# Antibody contacts on the loop and helix face of a DUF6894 protein

The surface covered by this antibody Fv consisted of a long loop, nearby strand residues and a helical face of a DUF6894 domain-containing protein from Alphaproteobacteria. It mixed hydrophobic side chains with acidic and basic ones. All structures and binding outcomes here were computed, and none came from an experiment.

Target sequence: MLYFFNVAGAVYDPDQEGVELASMAEARALAARHAGELIRDRPDLAWVGEELRVEVTDKNQMVLFTVIVVGIDSPAGKGRE

Starting design: VH: QVQLVQSGAEVKKPGASVKVSCKASGYDFNIFKTNWMRQAPGQGLEWMGWIFQVAGKITYADKFQGRVTFTLDTSISTAYMELSRLRSDDTAVYYCARGPLGFGNIALEYWGQGTLVTVSS VL: DVVMTQSPLSLPVTLGQPASISCRSSQSLVKSKGYNFLHWYLQKPGQSPQLLIYLASNRASGVPDRFSGSGSGTDFTLKISRVEAEDVGVYYCMQSLQKPLTFGQGTKLEIK

Predicted structure:
Amino acid sequence: MLYFFNVAGAVYDPDQEGVELASMAEARALAARHAGELIRDRPDLAWVGEELRVEVTDKNQMVLFTVIVVGIDSPAGKGRE
Amino acid sequence: QVQLVQSGAEVKKPGASVKVSCKASGYDFNIFKTNWMRQAPGQGLEWMGWIFQVAGKITYADKFQGRVTFTLDTSISTAYMELSRLRSDDTAVYYCARGPLGFGNIALEYWGQGTLVTVSS
Amino acid sequence: DVVMTQSPLSLPVTLGQPASISCRSSQSLVKSKGYNFLHWYLQKPGQSPQLLIYLASNRASGVPDRFSGSGSGTDFTLKISRVEAEDVGVYYCMQSLQKPLTFGQGTKLEIK
């Protein structure tokens, strides 16, 4: 099945080509690896006020699943330097 | 940090082949497209195609179809562009490049330093 | 192939003054979600091209805010609000909606 791996939210990078994969399990693993690579290279993207999303769609742009990375400050952390 | 380092300048005769390398570091190049471009002296930029390991997909611009081959050596994170049956008008600086963030490859943010290939009789 | 046409091809500018470069495509660069697949690069003398603007209007990381992009469909503009000496080089637009990816012919910006 053809899966499209779109980066959205904190930044935007739509997948125009897609990747042919044998299963949803493969697609989930690839999306998670990609999100991990992005955050390793750009840890600041967790803290820009929007989620970093890898939205995986089919050819009809129907979202199948999403991997989300976000940094969240808790009330206990606010005001500490 | 993302870095693309290309092989050194080459001088070739017409009819020969050239193979340019592009070593990637700072990212998993298997899940990004590697694009190839060239720029003849004093001229603009021309896209040659891309290779995408995880998709098992290669795209060549029609102009180069049949003369260009893209390959990868995943063990050393290196992409290769081979151009055969060289002509004098293949004299150019050849670049590899990668998109900013993902599978989309919407723009080309990270570029190699370029490789001058000179074809002269 | 999508033909990208830039104007002017040569742009002498006084230091500190604004500059504007036009790029026109032979086909619309808009896709279903309203994004324009048009990007701007600067190639400084002796260097590789560097990305300035992607998707018509988004500045790439580290690009000063004096650079801005606008336009939609077939007509796009790169503006520099105040030209600095480091802005000298050749500016290219590129489309990535259709294969082959195609570049404009370039605009050489010079300080006069």

Numbering is sequential along each chain and follows no antibody scheme. Each variant was made from, and compared with, the working design, meaning the best one up to that point.

## CDR-H3 and its surroundings

The first variant was heavy-chain D28N + F103L. Asp28 had formed a salt bridge with target Arg33 and a backbone hydrogen bond with Glu37, while Phe103 had nestled among target Phe5, Asp15, Val19, Leu30 and His34. Predicted affinity fell. No reliable pose emerged, so the lost charge and a less completely filled pocket were both possible causes.

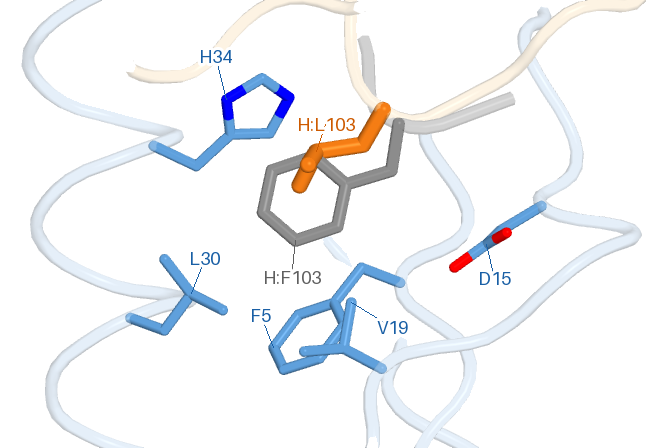
Heavy-chain F103L is shown with the old side chain gray, the new one orange, and target Phe5, Asp15, Val19, Leu30 and His34 blue. Dashes in these pictures mark polar contacts in a single prediction; a bond that most other predictions lack is treated as absent in the text.

Heavy-chain L101E + F103P altered the same phenylalanine along with Leu101, which had touched target Val11, Asp13 and Leu38 and made a backbone hydrogen bond with His34. The pair was predicted to destabilize the complex severely. The binding geometry was uncertain, but removing both large hydrophobic side chains probably left CDR-H3 with little to bury.

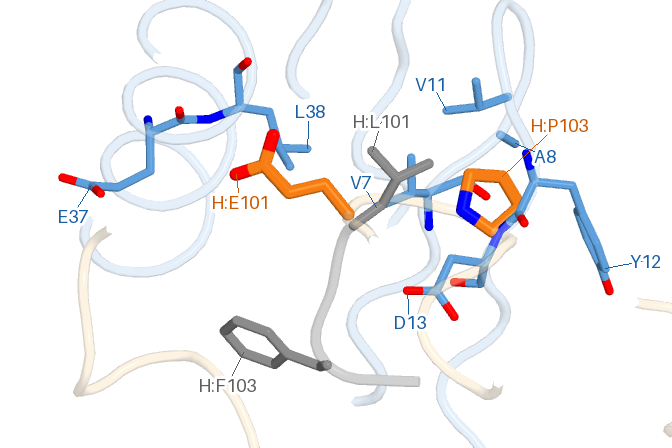
Heavy-chain L101E + F103P is overlaid on the earlier design's pose, near target Val7, Val11, Asp13 and Leu38.

Next came heavy-chain G102Q + light-chain K31Y. Gly102 had only grazed target Asp13 and His34, and Lys31 had brushed target Gln16. This variant was expected to be a weaker binder. It could not be placed with confidence, and crowding within CDR-H3 was only one possible reason.

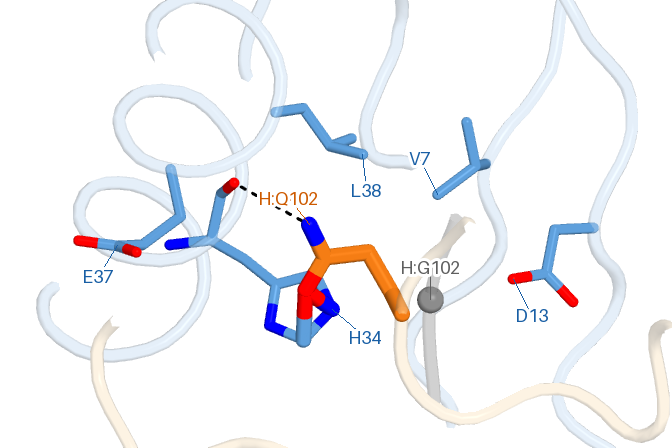
Heavy-chain G102Q appears with target Val7, Asp13, His34, Glu37 and Leu38.

## CDR-H1 at the helix and CDR-L1 at the loop

In heavy-chain F32K + light-chain Y35H, the old phenylalanine had lacked a persistent target contact, while the tyrosine had rested against target Tyr12. The combination was predicted to be neutral, and it was not kept. Lys32 formed a salt bridge with target Glu37, and His35 still met Tyr12. The new bridge may have repaid little more than the cost of taking its charges out of water.

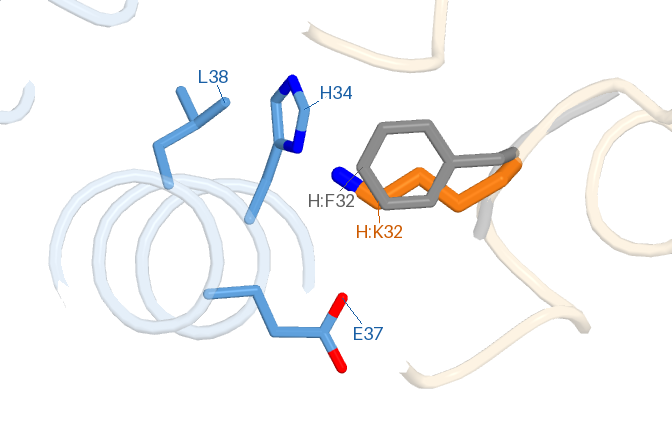
Heavy-chain F32K is drawn beside target His34, Glu37 and Leu38.

Heavy-chain Y27Q + light-chain Y35I replaced a tyrosine at the fringe of target Glu37 and Arg40, plus the one against target Tyr12. The changes were predicted to be deleterious. Either aromatic ring might have mattered, and there was no trustworthy pose to help distinguish them.

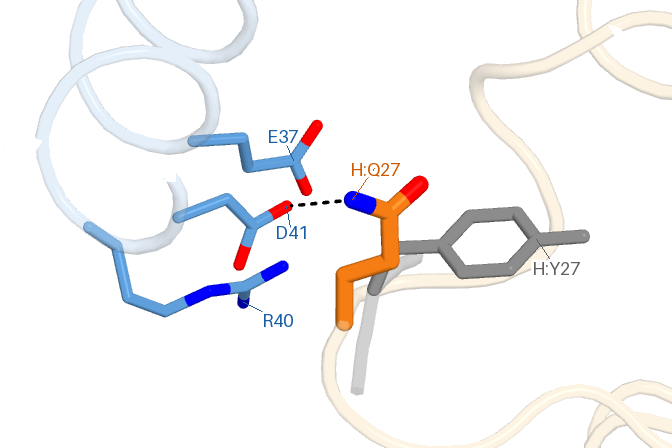
Heavy-chain Y27Q is shown near target Glu37, Arg40 and Asp41.

Heavy-chain D28N + K33Y changed the salt-bridge partner of target Arg33 and a lysine lying against target Glu17. Predicted affinity dropped. Asn28 hydrogen-bonded to target Glu37 but made no bridge to Arg33, and Tyr33 kept the Glu17 contact. Heavy-chain Lys57 gained contacts with target Glu17 and Gly18, while heavy-chain Val54 left target Leu30. The missing charge pair plausibly contributed, although neither change was tested alone.

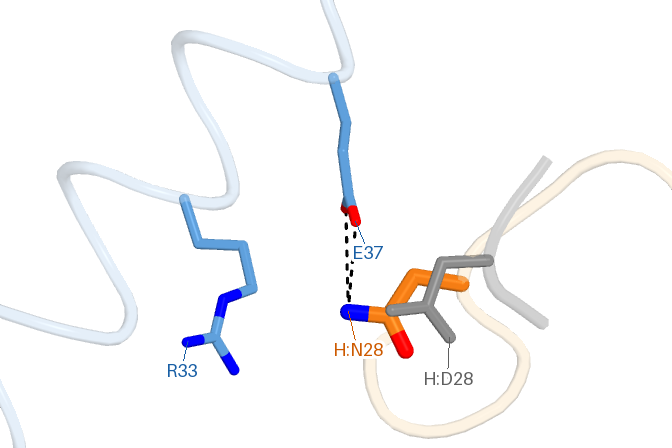
Heavy-chain D28N appears alongside target Arg33 and Glu37.

Heavy-chain D28I + light-chain F37Y put a hydrophobic residue in place of that same aspartate and added a hydroxyl to a ring that had touched target Pro14 and Gln16. A weaker binder was predicted. The model gave no dependable contacts, but the result fit the idea that a negative charge opposite target Arg33 was useful.

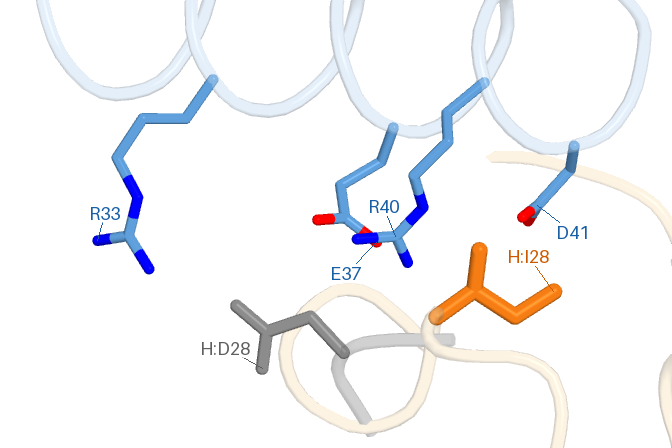
Heavy-chain D28I is superimposed on the earlier design's pose, with target Arg33, Glu37, Arg40 and Asp41.

Light-chain K31H + N58K involved the lysine that had skimmed target Gln16 and a CDR-L2 asparagine with no lasting target contact. Predicted affinity rose, and this became the working design. His31 settled against target Pro14, while Lys58 found no steady partner. Heavy-chain Lys57 traded its salt bridge with target Glu17 for a hydrogen bond to that residue's backbone. Flat rings often sit well on proline, which offered a likely explanation, though an indirect effect of Lys58 remained possible.

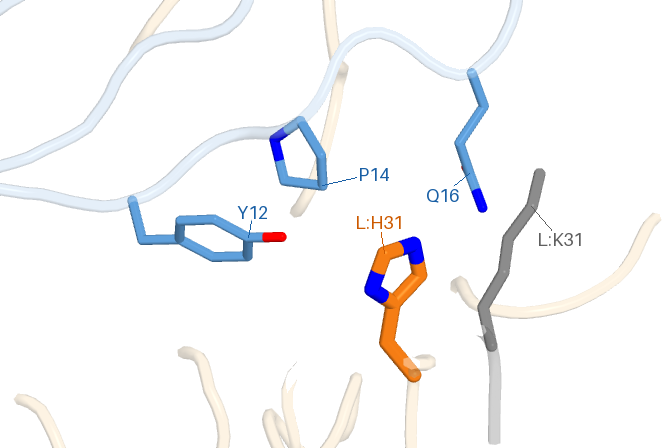
Light-chain K31H is shown with target Tyr12, Pro14 and Gln16.

## The patch around target Val11 and Leu38

Heavy-chain L101E + light-chain Y35M changed the leucine among target Val11, Asp13 and Leu38, together with the tyrosine on target Tyr12. This pairing was predicted to be strongly deleterious, and it yielded no convincing pose. With the rest of CDR-H3 unchanged, swapping hydrophobic surface for a charge near target Asp13 may have been costly.

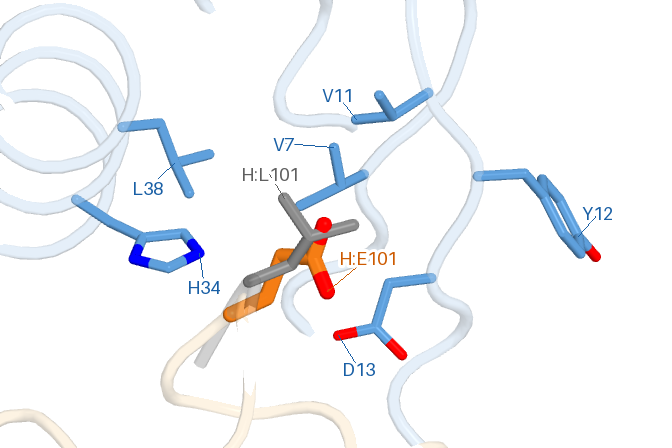
Heavy-chain L101E is drawn among target Val7, Val11, Tyr12, Asp13, His34 and Leu38.

Heavy-chain P100F + light-chain Y35M repeated the change opposite target Tyr12 and replaced a proline that had scarcely reached target Leu38. Predicted affinity was essentially unchanged, so the working design stayed. Phe100 met target Val11 and heavy-chain Leu101 reached target Val7, but Met35 lost hold of Tyr12. A gain and a loss may have cancelled. The shared Y35M also suggested that L101E had contributed to the preceding variant's large drop.

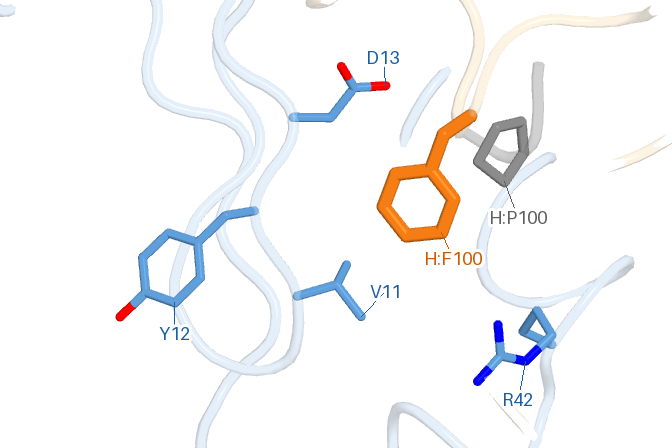
Heavy-chain P100F appears with target Val11, Tyr12, Asp13 and Arg42.

Heavy-chain L101Q + F103P returned to the leucine on this patch and the phenylalanine in the neighboring pocket around target Phe5. The changes were predicted to destabilize the complex. Gln101 kept the leucine's packing partners but lost the backbone hydrogen bond with target His34, and Pro103 reached only target Phe5 and His34. Heavy-chain Lys57 regained its bridge to target Glu17, and light-chain Lys58 touched target Tyr12. These gains apparently could not make up for a partly emptied pocket and a more polar loop.

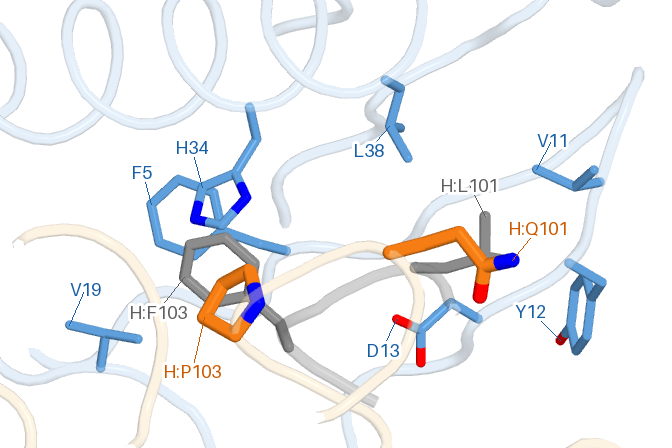
Heavy-chain L101Q + F103P is shown with target Phe5, Val11, Asp13, Val19, His34 and Leu38.

In heavy-chain K33Y + L101Q, the lysine had by then only a glancing contact with target Glu17, while the leucine still lay against target Val11, Asp13 and Leu38. Predicted affinity fell sharply. Yet Tyr33 leaned on target Glu17, Gln101 preserved the leucine's contacts including the His34 bond, and heavy-chain Lys57 bridged to Glu17. The contacts did not explain the loss.

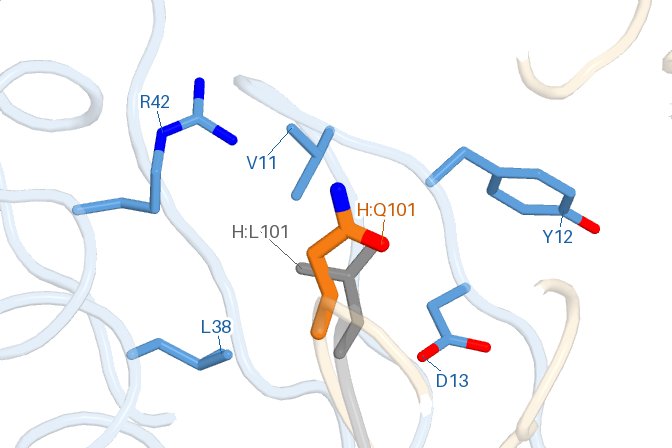
Heavy-chain L101Q is drawn near target Val11, Tyr12, Asp13, Leu38 and Arg42.

## Along the target loop at Glu17 and Tyr12

Heavy-chain K57Y + light-chain K33M replaced the lysine bonded to the backbone of target Glu17 and another at the edge of target Tyr12. The variant was expected to be a much weaker binder. Its placement was unresolved, but removing positive charge beside an acidic loop could have reduced the attraction.

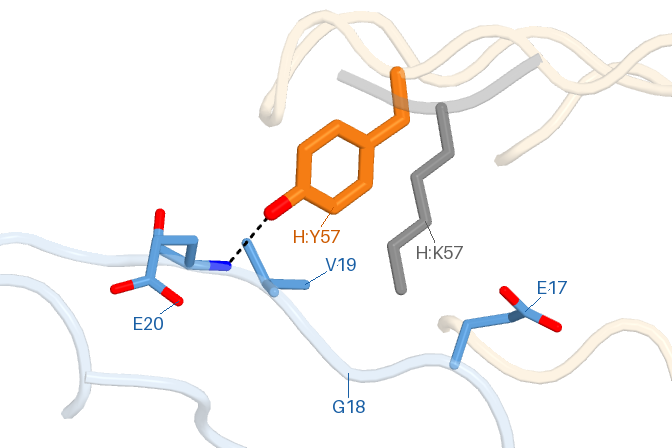
Heavy-chain K57Y appears beside target Glu17, Gly18, Val19 and Glu20.

For heavy-chain Y27A + light-chain L55F, the old tyrosine had lightly touched target Glu37 and Arg40, and the leucine had contacted target Tyr12. The pair was predicted to be deleterious. Phe55 stayed on Tyr12, while Ala27 had no stable contact. Heavy-chain Asp28 and Leu101 lost their backbone hydrogen bonds with target Glu37 and His34, respectively, although heavy-chain Gly102 gained one with target Asp13 and the Lys57 salt bridge returned. Tyr27 may have helped shape CDR-H1, which would also fit the Y27Q variant.

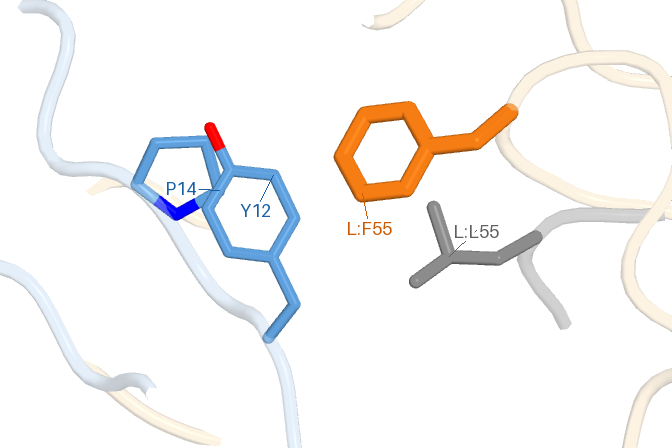
Light-chain L55F is shown next to target Tyr12 and Pro14.

Heavy-chain I106L + light-chain Y35W reshaped a side chain against target Asp13 and enlarged the ring against target Tyr12. These changes were predicted to stabilize the complex, and both were carried forward. Leu106 kept the Asp13 contact, while Trp35 spread across target Ala10, Val11 and Tyr12. Light-chain His31 also reached Tyr12 as light-chain Leu55 left it. Heavy-chain Lys57 bridged to target Glu17, and heavy-chain Ile31 lost target Glu37. Broader coverage by the indole was a plausible reason, though its effect was not isolated.

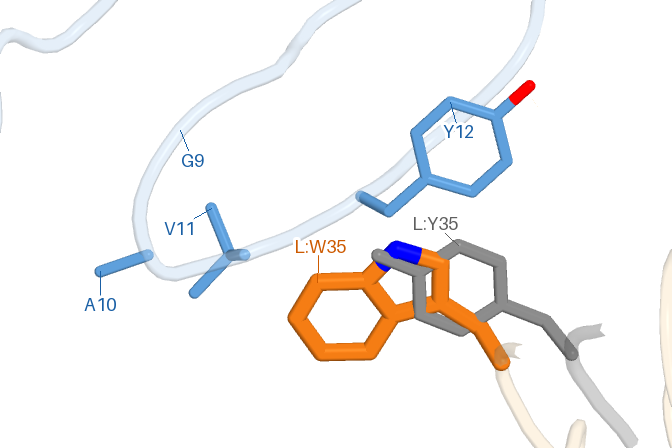
Light-chain Y35W is drawn with target Gly9, Ala10, Val11 and Tyr12.

## CDR-H3 between loop and helix

Heavy-chain P100F + L101E changed adjacent residues: the proline just within reach of target Leu38, and the leucine contacting target Val11, Asp13, His34 and Leu38. The combination was predicted to be beneficial and became the working design. Phe100 lay against target Val11, Leu38, Arg42 and Leu45. Glu101 touched target Val7, Asp13, His34 and Leu38 and hydrogen-bonded to His34, despite the nearby like charge of Asp13. Heavy-chain Leu106 gained a backbone bond with Asp13, while hydrogen bonds to target Gln16 and Arg42 and the Ala10 contact disappeared.

Both earlier variants containing L101E had lost much predicted affinity. Here Phe100 may have taken over the hydrophobic job, freeing position 101 for a polar one, although the other accompanying changes differed too.

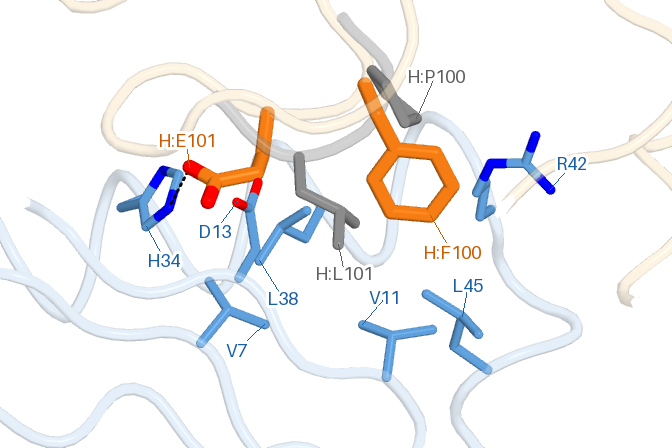
Heavy-chain P100F + L101E appears among target Val7, Val11, Asp13, His34, Leu38, Arg42 and Leu45.

Heavy-chain F103G + light-chain W35Y removed the ring seated among target Phe5, Asp15, Val19, Leu30 and His34, and reverted the tryptophan covering target Val11 and Tyr12. Predicted affinity fell steeply. Gly103 made no persistent contact, Tyr35 reached only Tyr12, and heavy-chain Glu101 came away from target His34. Heavy-chain Ile31 and Lys33 picked up target His34 and Glu17, respectively. The vacated pocket probably mattered, as in the other Phe103 variants, but the smaller light-chain ring may have added to the loss.

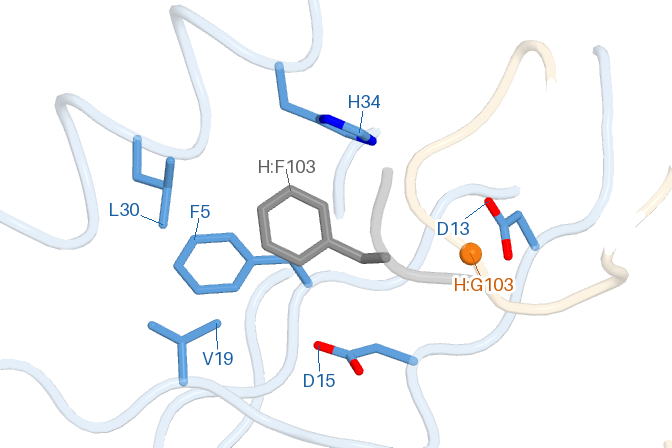
Heavy-chain F103G is shown with target Phe5, Asp13, Asp15, Val19, Leu30 and His34.

## The interface as a whole

The best design carried heavy-chain P100F + L101E + I106L and light-chain K31H + Y35W + N58K. It was expected to be a much stronger binder than the starting design, and its interface was modelled with confidence.

Final design: VH: QVQLVQSGAEVKKPGASVKVSCKASGYDFNIFKTNWMRQAPGQGLEWMGWIFQVAGKITYADKFQGRVTFTLDTSISTAYMELSRLRSDDTAVYYCARGFEGFGNLALEYWGQGTLVTVSS VL: DVVMTQSPLSLPVTLGQPASISCRSSQSLVHSKGWNFLHWYLQKPGQSPQLLIYLASKRASGVPDRFSGSGSGTDFTLKISRVEAEDVGVYYCMQSLQKPLTFGQGTKLEIK

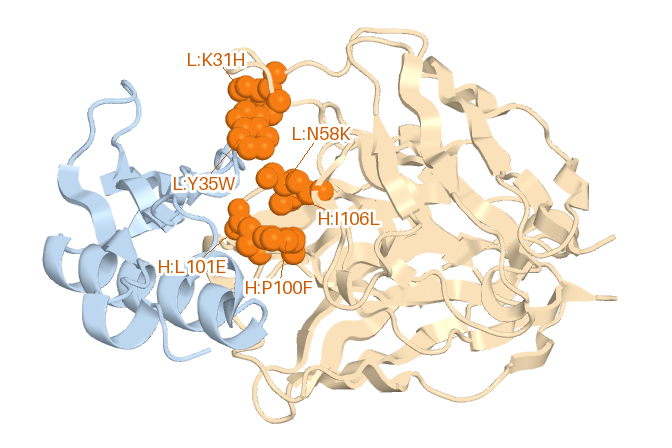
The whole final complex is shown with the target pale blue, the binder pale orange and the side chains that differ from the start as orange spheres.

The predictions favored an aromatic core in CDR-H3, with heavy-chain Phe103 filling the pocket at target Phe5, Val19, Leu30 and His34, and heavy-chain Phe100 covering target Val11, Leu38 and Leu45. Heavy-chain position 101 suited leucine or, with Phe100 beside it, a glutamate bonded to target His34. Along target Val11, Tyr12 and Pro14, the preference was for flat rings, namely light-chain Trp35 and His31. Complementary charges surrounded this core: heavy-chain Asp28, Arg98 and Glu109 paired with target Arg33, Asp41 and Arg42, respectively, while heavy-chain Lys57 and light-chain Lys99 both met target Glu17.

In the heavy chain, the predictions argued against shrinking Phe103, removing the charge of Asp28 or Lys57, replacing Tyr27, putting tyrosine at position 33, or making position 101 polar without Phe100. Because every variant combined changes, these preferences are best read as patterns across pairs, with each position's separate effect still uncertain.